Q: What are the two sequences?

A: The target is elongation factor P from Erythrobacteraceae: MTRSLSFAALLGAISSTAFAQGPIDTVLRGPYVCELPGDAAGRAGIPQPDRSFTIESSSRYTAPQGAGTYLRRGVRLDMTSGPRKGEAYLVVRPGFLRERQADGTPGRLRCVLQS

The starting binder is an antibody Fv, numbered sequentially along each chain: VH: QVQLQQSDAELVKPGASVKISCKASGYTSTSDPFHWVKQKPEQGLEWIGYIIPLNGYTKYNEKFKGKATLTADKSSSTAYMQLNSLTSEDSAVYFCKMGLWLYWGQGTTLTVSS VL: DIVMTQSQKFMSTSLGNRVSVTCKASQNVNKYLAWFQQKPGQSPKTLIYSATNRYSGVPDRFTGSGSGTDFTLTINNVQSEDLAEYFCQQVKSYPLTFGGGTKLEIK

Here is the predicted structure of the unmutated complex.
Amino acid sequence: MTRSLSFAALLGAISSTAFAQGPIDTVLRGPYVCELPGDAAGRAGIPQPDRSFTIESSSRYTAPQGAGTYLRRGVRLDMTSGPRKGEAYLVVRPGFLRERQADGTPGRLRCVLQS
Amino acid sequence: QVQLQQSDAELVKPGASVKISCKASGYTSTSDPFHWVKQKPEQGLEWIGYIIPLNGYTKYNEKFKGKATLTADKSSSTAYMQLNSLTSEDSAVYFCKMGLWLYWGQGTTLTVSS
Amino acid sequence: DIVMTQSQKFMSTSLGNRVSVTCKASQNVNKYLAWFQQKPGQSPKTLIYSATNRYSGVPDRFTGSGSGTDFTLTINNVQSEDLAEYFCQQVKSYPLTFGGGTKLEIK
Repeated sequence: MTRSLSFAALLGAISSTAFAQGPIDTVLRGPYVCELPGDAAGRAGIPQPDRSFTIESSSRYTAPQGAGTYLRRGVRLDMTSGPRKGEAYLVVRPGFLRERQADGTPGRLRCVLQS
Repeated sequence: QVQLQQSDAELVKPGASVKISCKASGYTSTSDPFHWVKQKPEQGLEWIGYIIPLNGYTKYNEKFKGKATLTADKSSSTAYMQLNSLTSEDSAVYFCKMGLWLYWGQGTTLTVSS
Repeated sequence: DIVMTQSQKFMSTSLGNRVSVTCKASQNVNKYLAWFQQKPGQSPKTLIYSATNRYSGVPDRFTGSGSGTDFTLTINNVQSEDLAEYFCQQVKSYPLTFGGGTKLEIK
């Protein structure tokens, strides 16, 4: 029922050094549900449905606010058009994203592919 | 948590303009859209539009195009709604909300009276 | 525009009872529906998002059900603090639209 190991191995096998100056990559397609961290007790995250989005084919996304395009280079994912233009994320692993802050460090928001 | 603080109630004359503010505090992002909603006394709620502070992207209910203008200041996490050419039909409580479903401001009462 | 209809404008009940508030969409909205509670003199508060998910801090006596065009907010074991107006909002299509509201009175 769960085959998540093959996704991690596939993305882990793609070396950023081979494509450091190389071509644009994609992000696993499907709906990403976003959350902020839970309370101090470490409980489940606080859902942020307005921040959620779906990754589509041809480097497109859809979101509650509308559709647009994205660009992935290495671990960086940037929304390049549409109502989410300028949003930035880190691809931590296949299907797991964290918001990227202006200084490049991870933000508090995490977005996880639902399958 | 997010808190949304709106500007104070306004009493204005017909034909004037007004600018209502909504400041967000707490765990927010410039990517979080500010929505605006109108509620007339003993009537339903109407969605006016939204603005995303990060990029200035807006969407308006067609009914409110020309009536409302949405702006934002991402550095202060503040959204603004300007209402123009006011009439008695614009008398209402105006809410901001963050996102589609979660956080509501306290409301700003606008009274348009001659 | 998607019209949201709450056919019952007023409901009256007693403490401990179960009430159901209905909301009907003129078109399929999938699960893109929220329920809000507005107590007199207050701003709305979110109860349910995505048709069935309780927002944090909302008592479990509030449940949302339905998808598509027919939606229900059920309040089990009604309490005195549940005196409020309840309304739905669809968020599938712009313009976003609200139901007309249902005022709940506690006898």

Q: Where is the site?

A: It spans the target's Gly45 to Arg51, Pro64, Gln65, Pro83 to Glu87, Glu99 and Arg108. Binder residues are marked VH or VL. All structures and binding outcomes here are computed; none is measured.

Q: The starting design has no reliable pose, so its contacts are unknown. Up, down or flat: predicted binding after VH S29D in CDR-H1 with L100I in CDR-H3?

A: Down. The pose stays uncertain, and neither swap can be singled out.

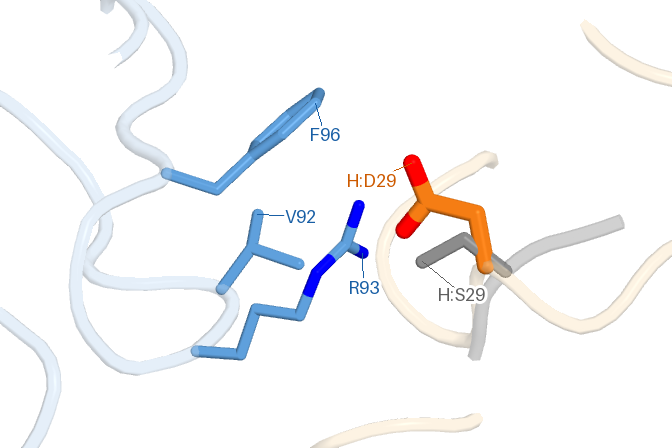
VH S29D near target Val92, Arg93 and Phe96, with the old binder overlaid on the new pose, the old side chain gray, the new orange and the target blue. Throughout, dashed lines are the polar contacts of just the one model drawn; only those that persist from model to model count as bonds in the text.

Q: Is VH W101H, in CDR-H3, a neutral change for predicted binding?

A: No, it's detrimental. Histidine offers less ring surface, but no dependable contacts exist to test that explanation.

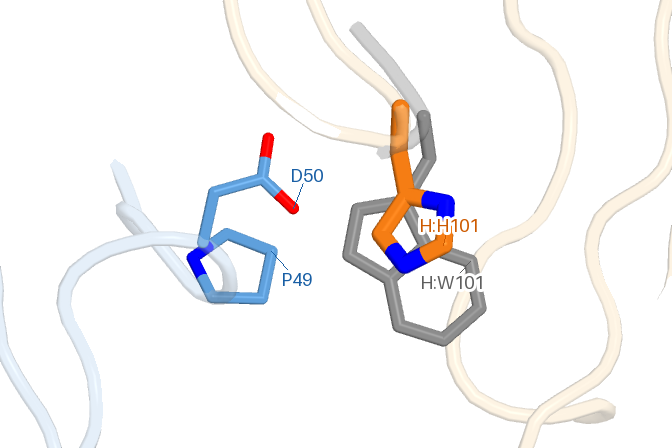
VH W101H near target Pro49 and Asp50.

Q: What's the predicted effect of VH L54Y in CDR-H2 with M98I in CDR-H3?

A: Negative. The binder still has no settled position, leaving the cause open.

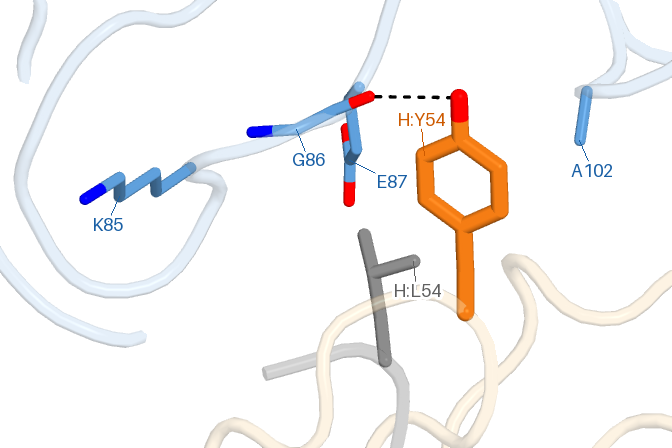
VH L54Y near target Lys85, Gly86 and Glu87.

Q: Should VH Y57E, in CDR-H2, be avoided?

A: Here, yes; predicted binding drops. An acid replaces a ring without establishing a pose.

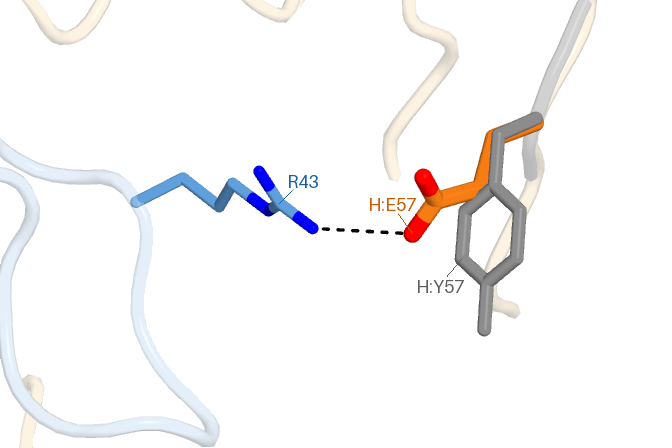
VH Y57E near target Arg43, with the old binder overlaid on the new pose.

Q: Is VH S29D with N55Y, in CDR-H2, harmful or helpful?

A: Harmful, the model suggests, and the placement remains unresolved. Both variants containing S29D lose, but neither isolates it.

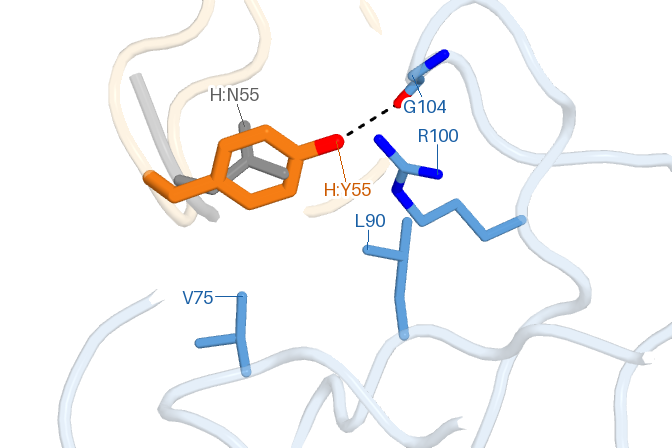
VH N55Y near target Val75, Leu90 and Arg100, with the old binder overlaid on the new pose.

Q: Up, down or flat: predicted binding after VH Y50Q, in CDR-H2?

A: Up, sharply, and this becomes the current lead. A credible pose appears, with VH Gln50 just grazing the target's Gln65. So faint a contact doesn't explain the gain.

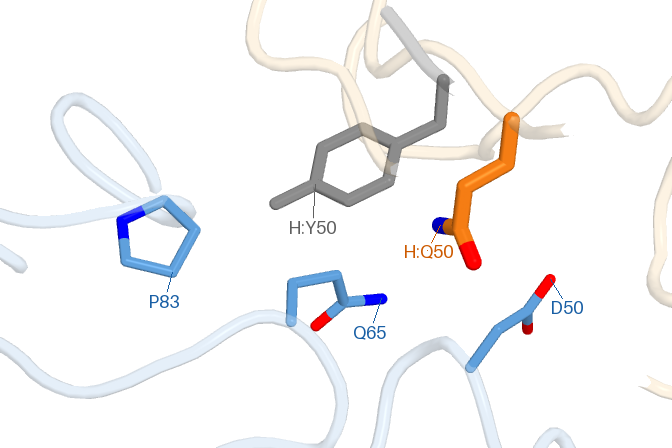
VH Y50Q near target Asp50, Gln65 and Pro83.

Q: In the current lead, VH Asn55 hydrogen-bonds to the target backbone at Pro83 and Lys85. Is N55Y alone neutral?

A: No, it's predicted to be highly detrimental, and the pose is lost. A compact amide probably fits against this loop where a bulky ring cannot make the same bonds.

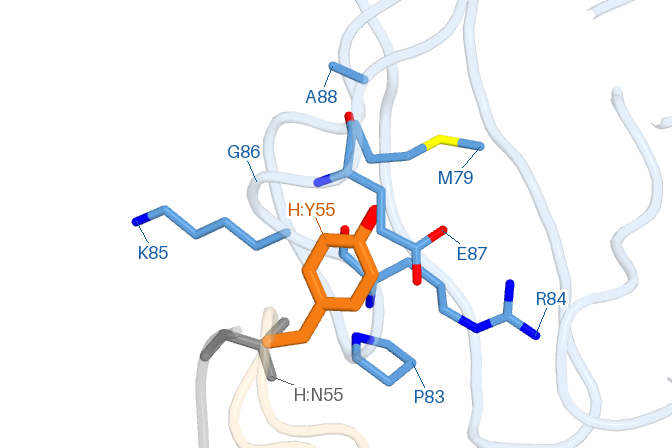
VH N55Y near target Pro83 to Glu87, overlaid on the earlier design's pose.

Q: VH Tyr27 lies against the target's Arg108 and hydrogen-bonds to its backbone. VH Tyr57 touches target Gln65 and Pro83, bonding to the Gln65 backbone. What's the predicted effect of Y27I with Y57T?

A: Positive, and both carry forward. VH Ile27 keeps the Arg108 packing without the bond. VH Thr57 rests on Pro83 and bonds to its backbone, while the VH Gly99 backbone gains a bond to target Gln48. Smaller side chains may let the loops settle closer, though the credit can't be divided.

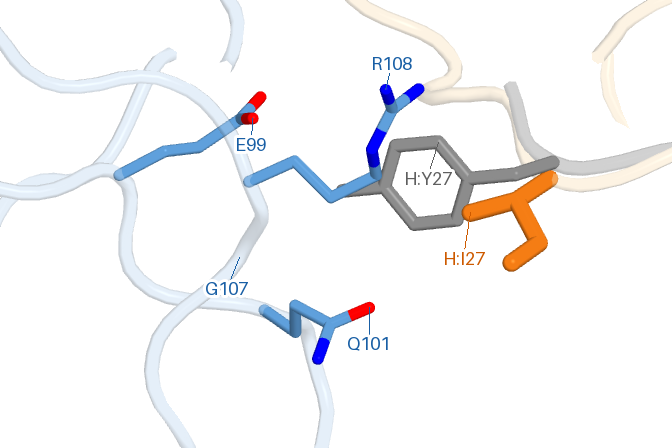
VH Y27I near target Glu99, Gly107 and Arg108.

Q: VH Gln50 brushes the target's Asp50 and Gln65, and VH Leu100 sits against target Pro49 and Asp50. Should Q50Y with L100S be avoided?

A: No, it boosts predicted binding, and both join the current lead. The restored VH Tyr50 packs against Gln65; VH Ser100 touches target Gln48 and hydrogen-bonds to the Asp50 backbone. VL Val91 now reaches Pro49 and VL Tyr94 bonds to Asp50, although VH Ser31 and Pro33 lose contacts with target Arg51. Serine plausibly makes room for VL, but the swaps aren't separated. Glutamine at VH 50 is evidently dispensable in this setting.

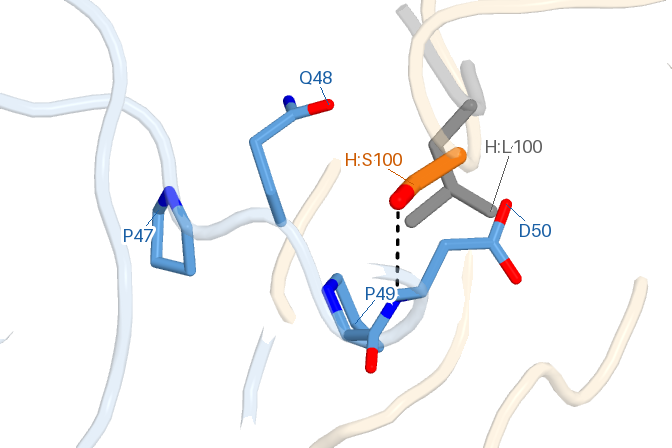
VH L100S near target Pro47 to Asp50.

Q: VH Trp101 covers the target's Pro47 and Pro49 and hydrogen-bonds to the Pro47 backbone. VL Tyr55 skims target Ile46. Is VH W101L with VL Y55F harmful or helpful?

A: Very harmful, by prediction, with no reliable pose left. Leucine lacks both the broad ring that suits prolines and the indole NH, making it the likelier culprit.

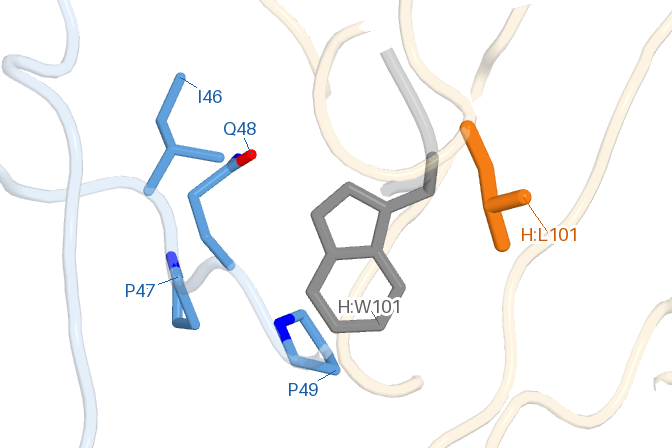
VH W101L near target Ile46 to Pro49, overlaid on the earlier design's pose.

Q: From those same contacts, up, down or flat: predicted binding after VH W101L with VL Y55G?

A: Far down, again without a trustworthy pose. The shared swap points toward tryptophan, as does the earlier W101H, although both pairs also remove the VL Tyr55 hydroxyl.

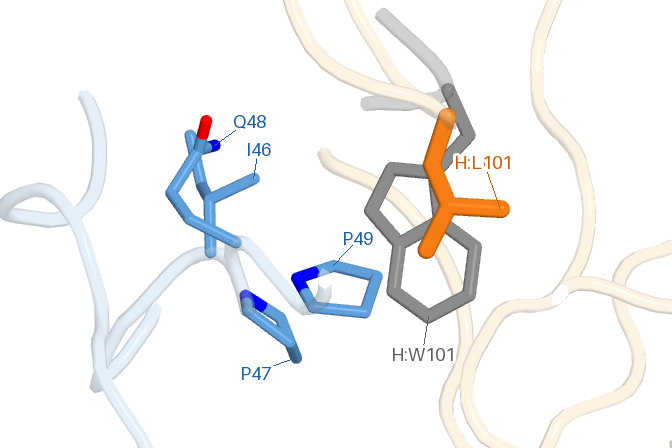
VH W101L near target Ile46, Pro47, Gln48 and Pro49.

Q: VH Ser31 touches the target's Glu87, and VL Val91 packs against target Pro49. Is VH S31Y with VL V91D neutral?

A: No, predicted binding falls steeply and the pose becomes uncertain. Tyrosine may crowd Glu87, or aspartate may bury a charge against the proline.

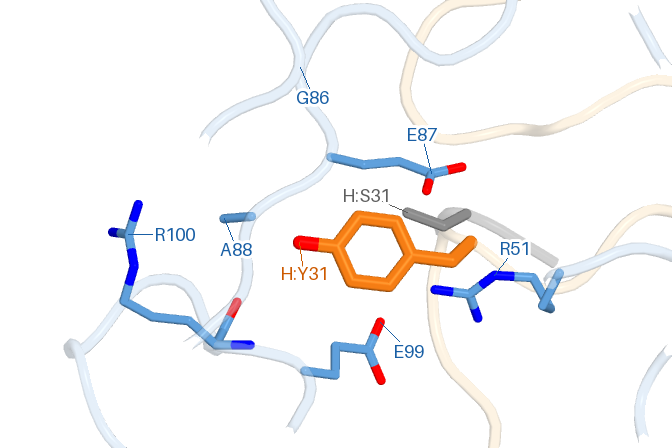
VH S31Y near target Arg51, Glu87 and Glu99, overlaid on the earlier design's pose.

Q: VH Asp32 forms a salt bridge with the target's Arg51, and VH Asn55 holds the target backbone at Pro83 and Lys85. What's the predicted effect of D32W with N55W?

A: Strongly negative; no convincing pose survives. Tryptophan can't supply the salt bridge, and a ring at VH 55 has already proved costly alone, so the bridge's own worth stays unknown.

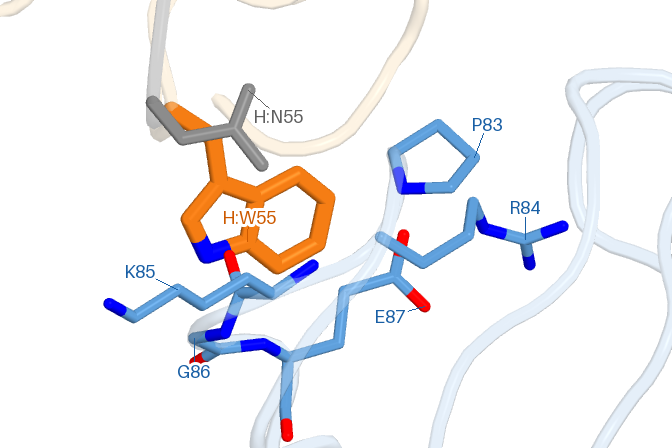
VH N55W near target Pro83 to Glu87, overlaid on the earlier design's pose.

Q: VH Ser100 touches the target's Gln48 and bonds to its Asp50 backbone. Should S100Y be avoided?

A: Yes, predicted binding drops heavily. VH Tyr100 packs against target Pro49, but the serine's bond disappears. VL Val91 loses Pro49, and VL Tyr94 loses its bonds to target Asp50 and Gln65. The ring seems to displace VL, consistent with the contacts VL gains when serine replaces leucine.

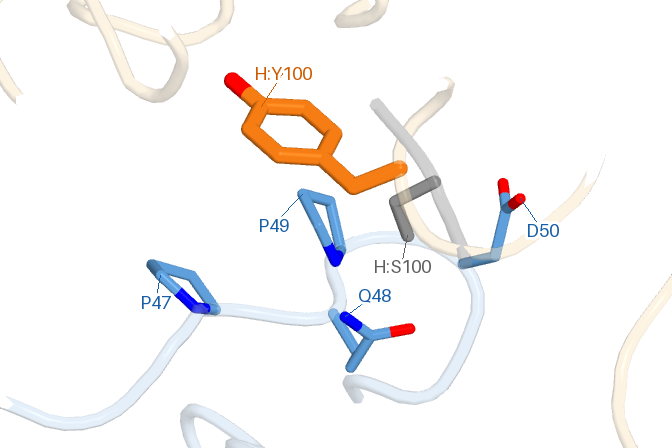
VH S100Y near target Pro47 to Asp50.

Q: VH Tyr50 leans on the target's Gln65, and framework VL Tyr49 on target Ile46 and Pro47. Is VH Y50R with VL Y49R harmful or helpful?

A: Severely harmful in the model, which no longer places the binder reliably. Arginine probably suits the nonpolar Ile46 and Pro47 poorly, but either swap could be responsible.

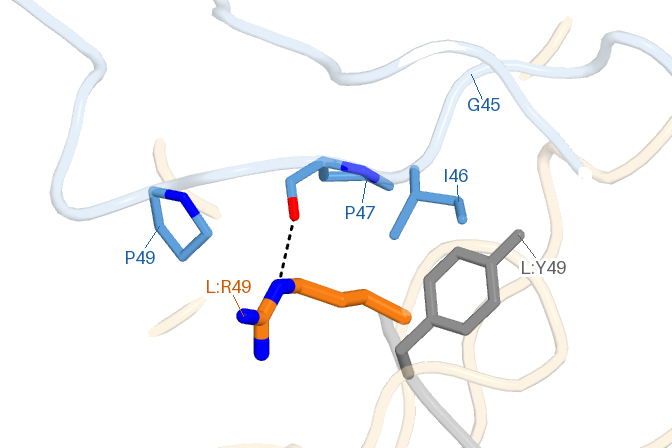
VL Y49R near target Ile46, Pro47 and Pro49.

Q: VH Ile27 packs against the target's Arg108, and the VH Gly99 backbone bonds to target Gln48. Up, down or flat: predicted binding after I27G with G99I?

A: Down, by a lot. VH Gly27 trades packing for a backbone bond to Arg108, while VH Ile99 presses against Gln48 without the former bond. CDR-H3 may need glycine's smallness there, though the pair leaves that unproven.

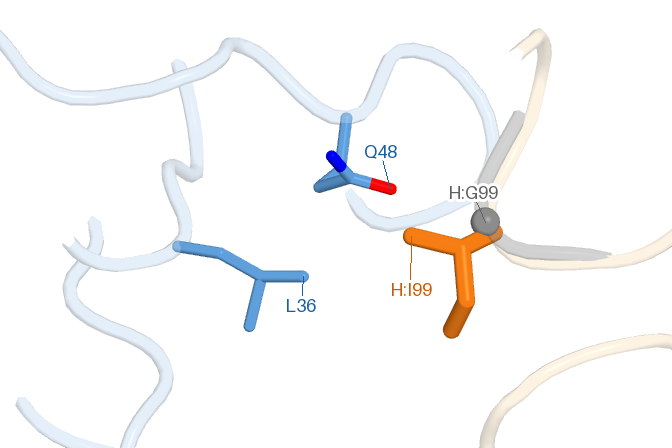
VH G99I near target Leu36 and Gln48.

Q: VH Ile27 rests on the target's Arg108, and VH Thr57 touches target Pro83 and bonds to its backbone. Is I27D with T57G neutral?

A: Yes, about neutral in the prediction, so the current lead stays. VH Asp27 keeps the packing and adds a salt bridge to Arg108, while VH Gly57 makes no lasting contact. Gain and loss may cancel, or both positions may be tolerant.

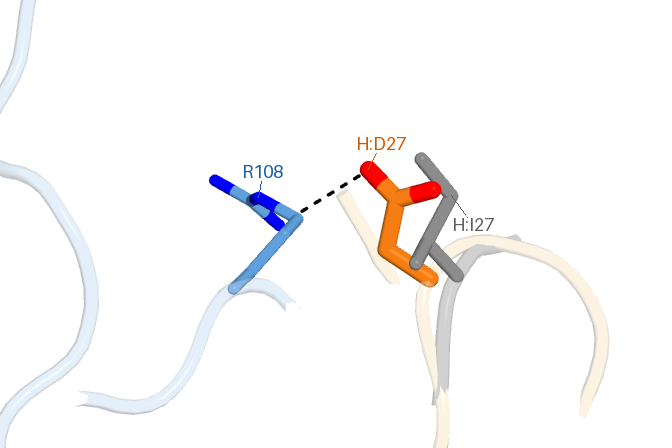
VH I27D near target Arg108.

Q: Which design comes out best overall?

A: The one carrying VH Y27I, Y57T and L100S, with VH Tyr50 restored. Its modelled interface is confident, and its predicted binding far exceeds the start's: VH: QVQLQQSDAELVKPGASVKISCKASGITSTSDPFHWVKQKPEQGLEWIGYIIPLNGTTKYNEKFKGKATLTADKSSSTAYMQLNSLTSEDSAVYFCKMGSWLYWGQGTTLTVSS VL: DIVMTQSQKFMSTSLGNRVSVTCKASQNVNKYLAWFQQKPGQSPKTLIYSATNRYSGVPDRFTGSGSGTDFTLTINNVQSEDLAEYFCQQVKSYPLTFGGGTKLEIK

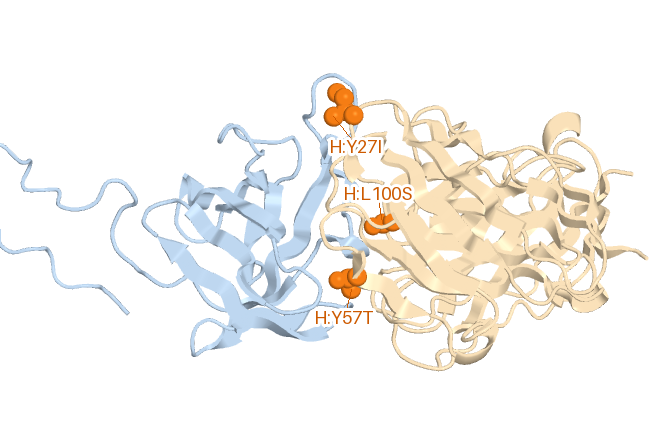
The final complex, target pale blue and binder pale orange, with side chains that differ from the start as orange spheres.

Q: What does this target want from a binder?

A: The predictions favor aromatic and nonpolar cover over the target's Ile46, Pro47 and Pro49, supplied by VH Trp101 and Leu102 and VL Tyr32, Tyr49 and Val91. Beside these they favor small residues, VH Gly99 and Ser100, bonding to target Gln48 and Asp50. That leaves room for VL Tyr94 to bond to Asp50 and Gln65, with VH His35 also holding Asp50.

They also favor a compact amide at VH 55 for the target backbone at Pro83 and Lys85, and keeping the acid at VH 32 opposite target Arg51. VH 27 and 57 look more forgiving, and VH 50 depends on its context.

They argue most clearly against large rings at VH 55 or 100 and against replacing VH Trp101. On paired evidence only, they also discourage bulk at VH 31 or 99 and charges at VL 49 or 91.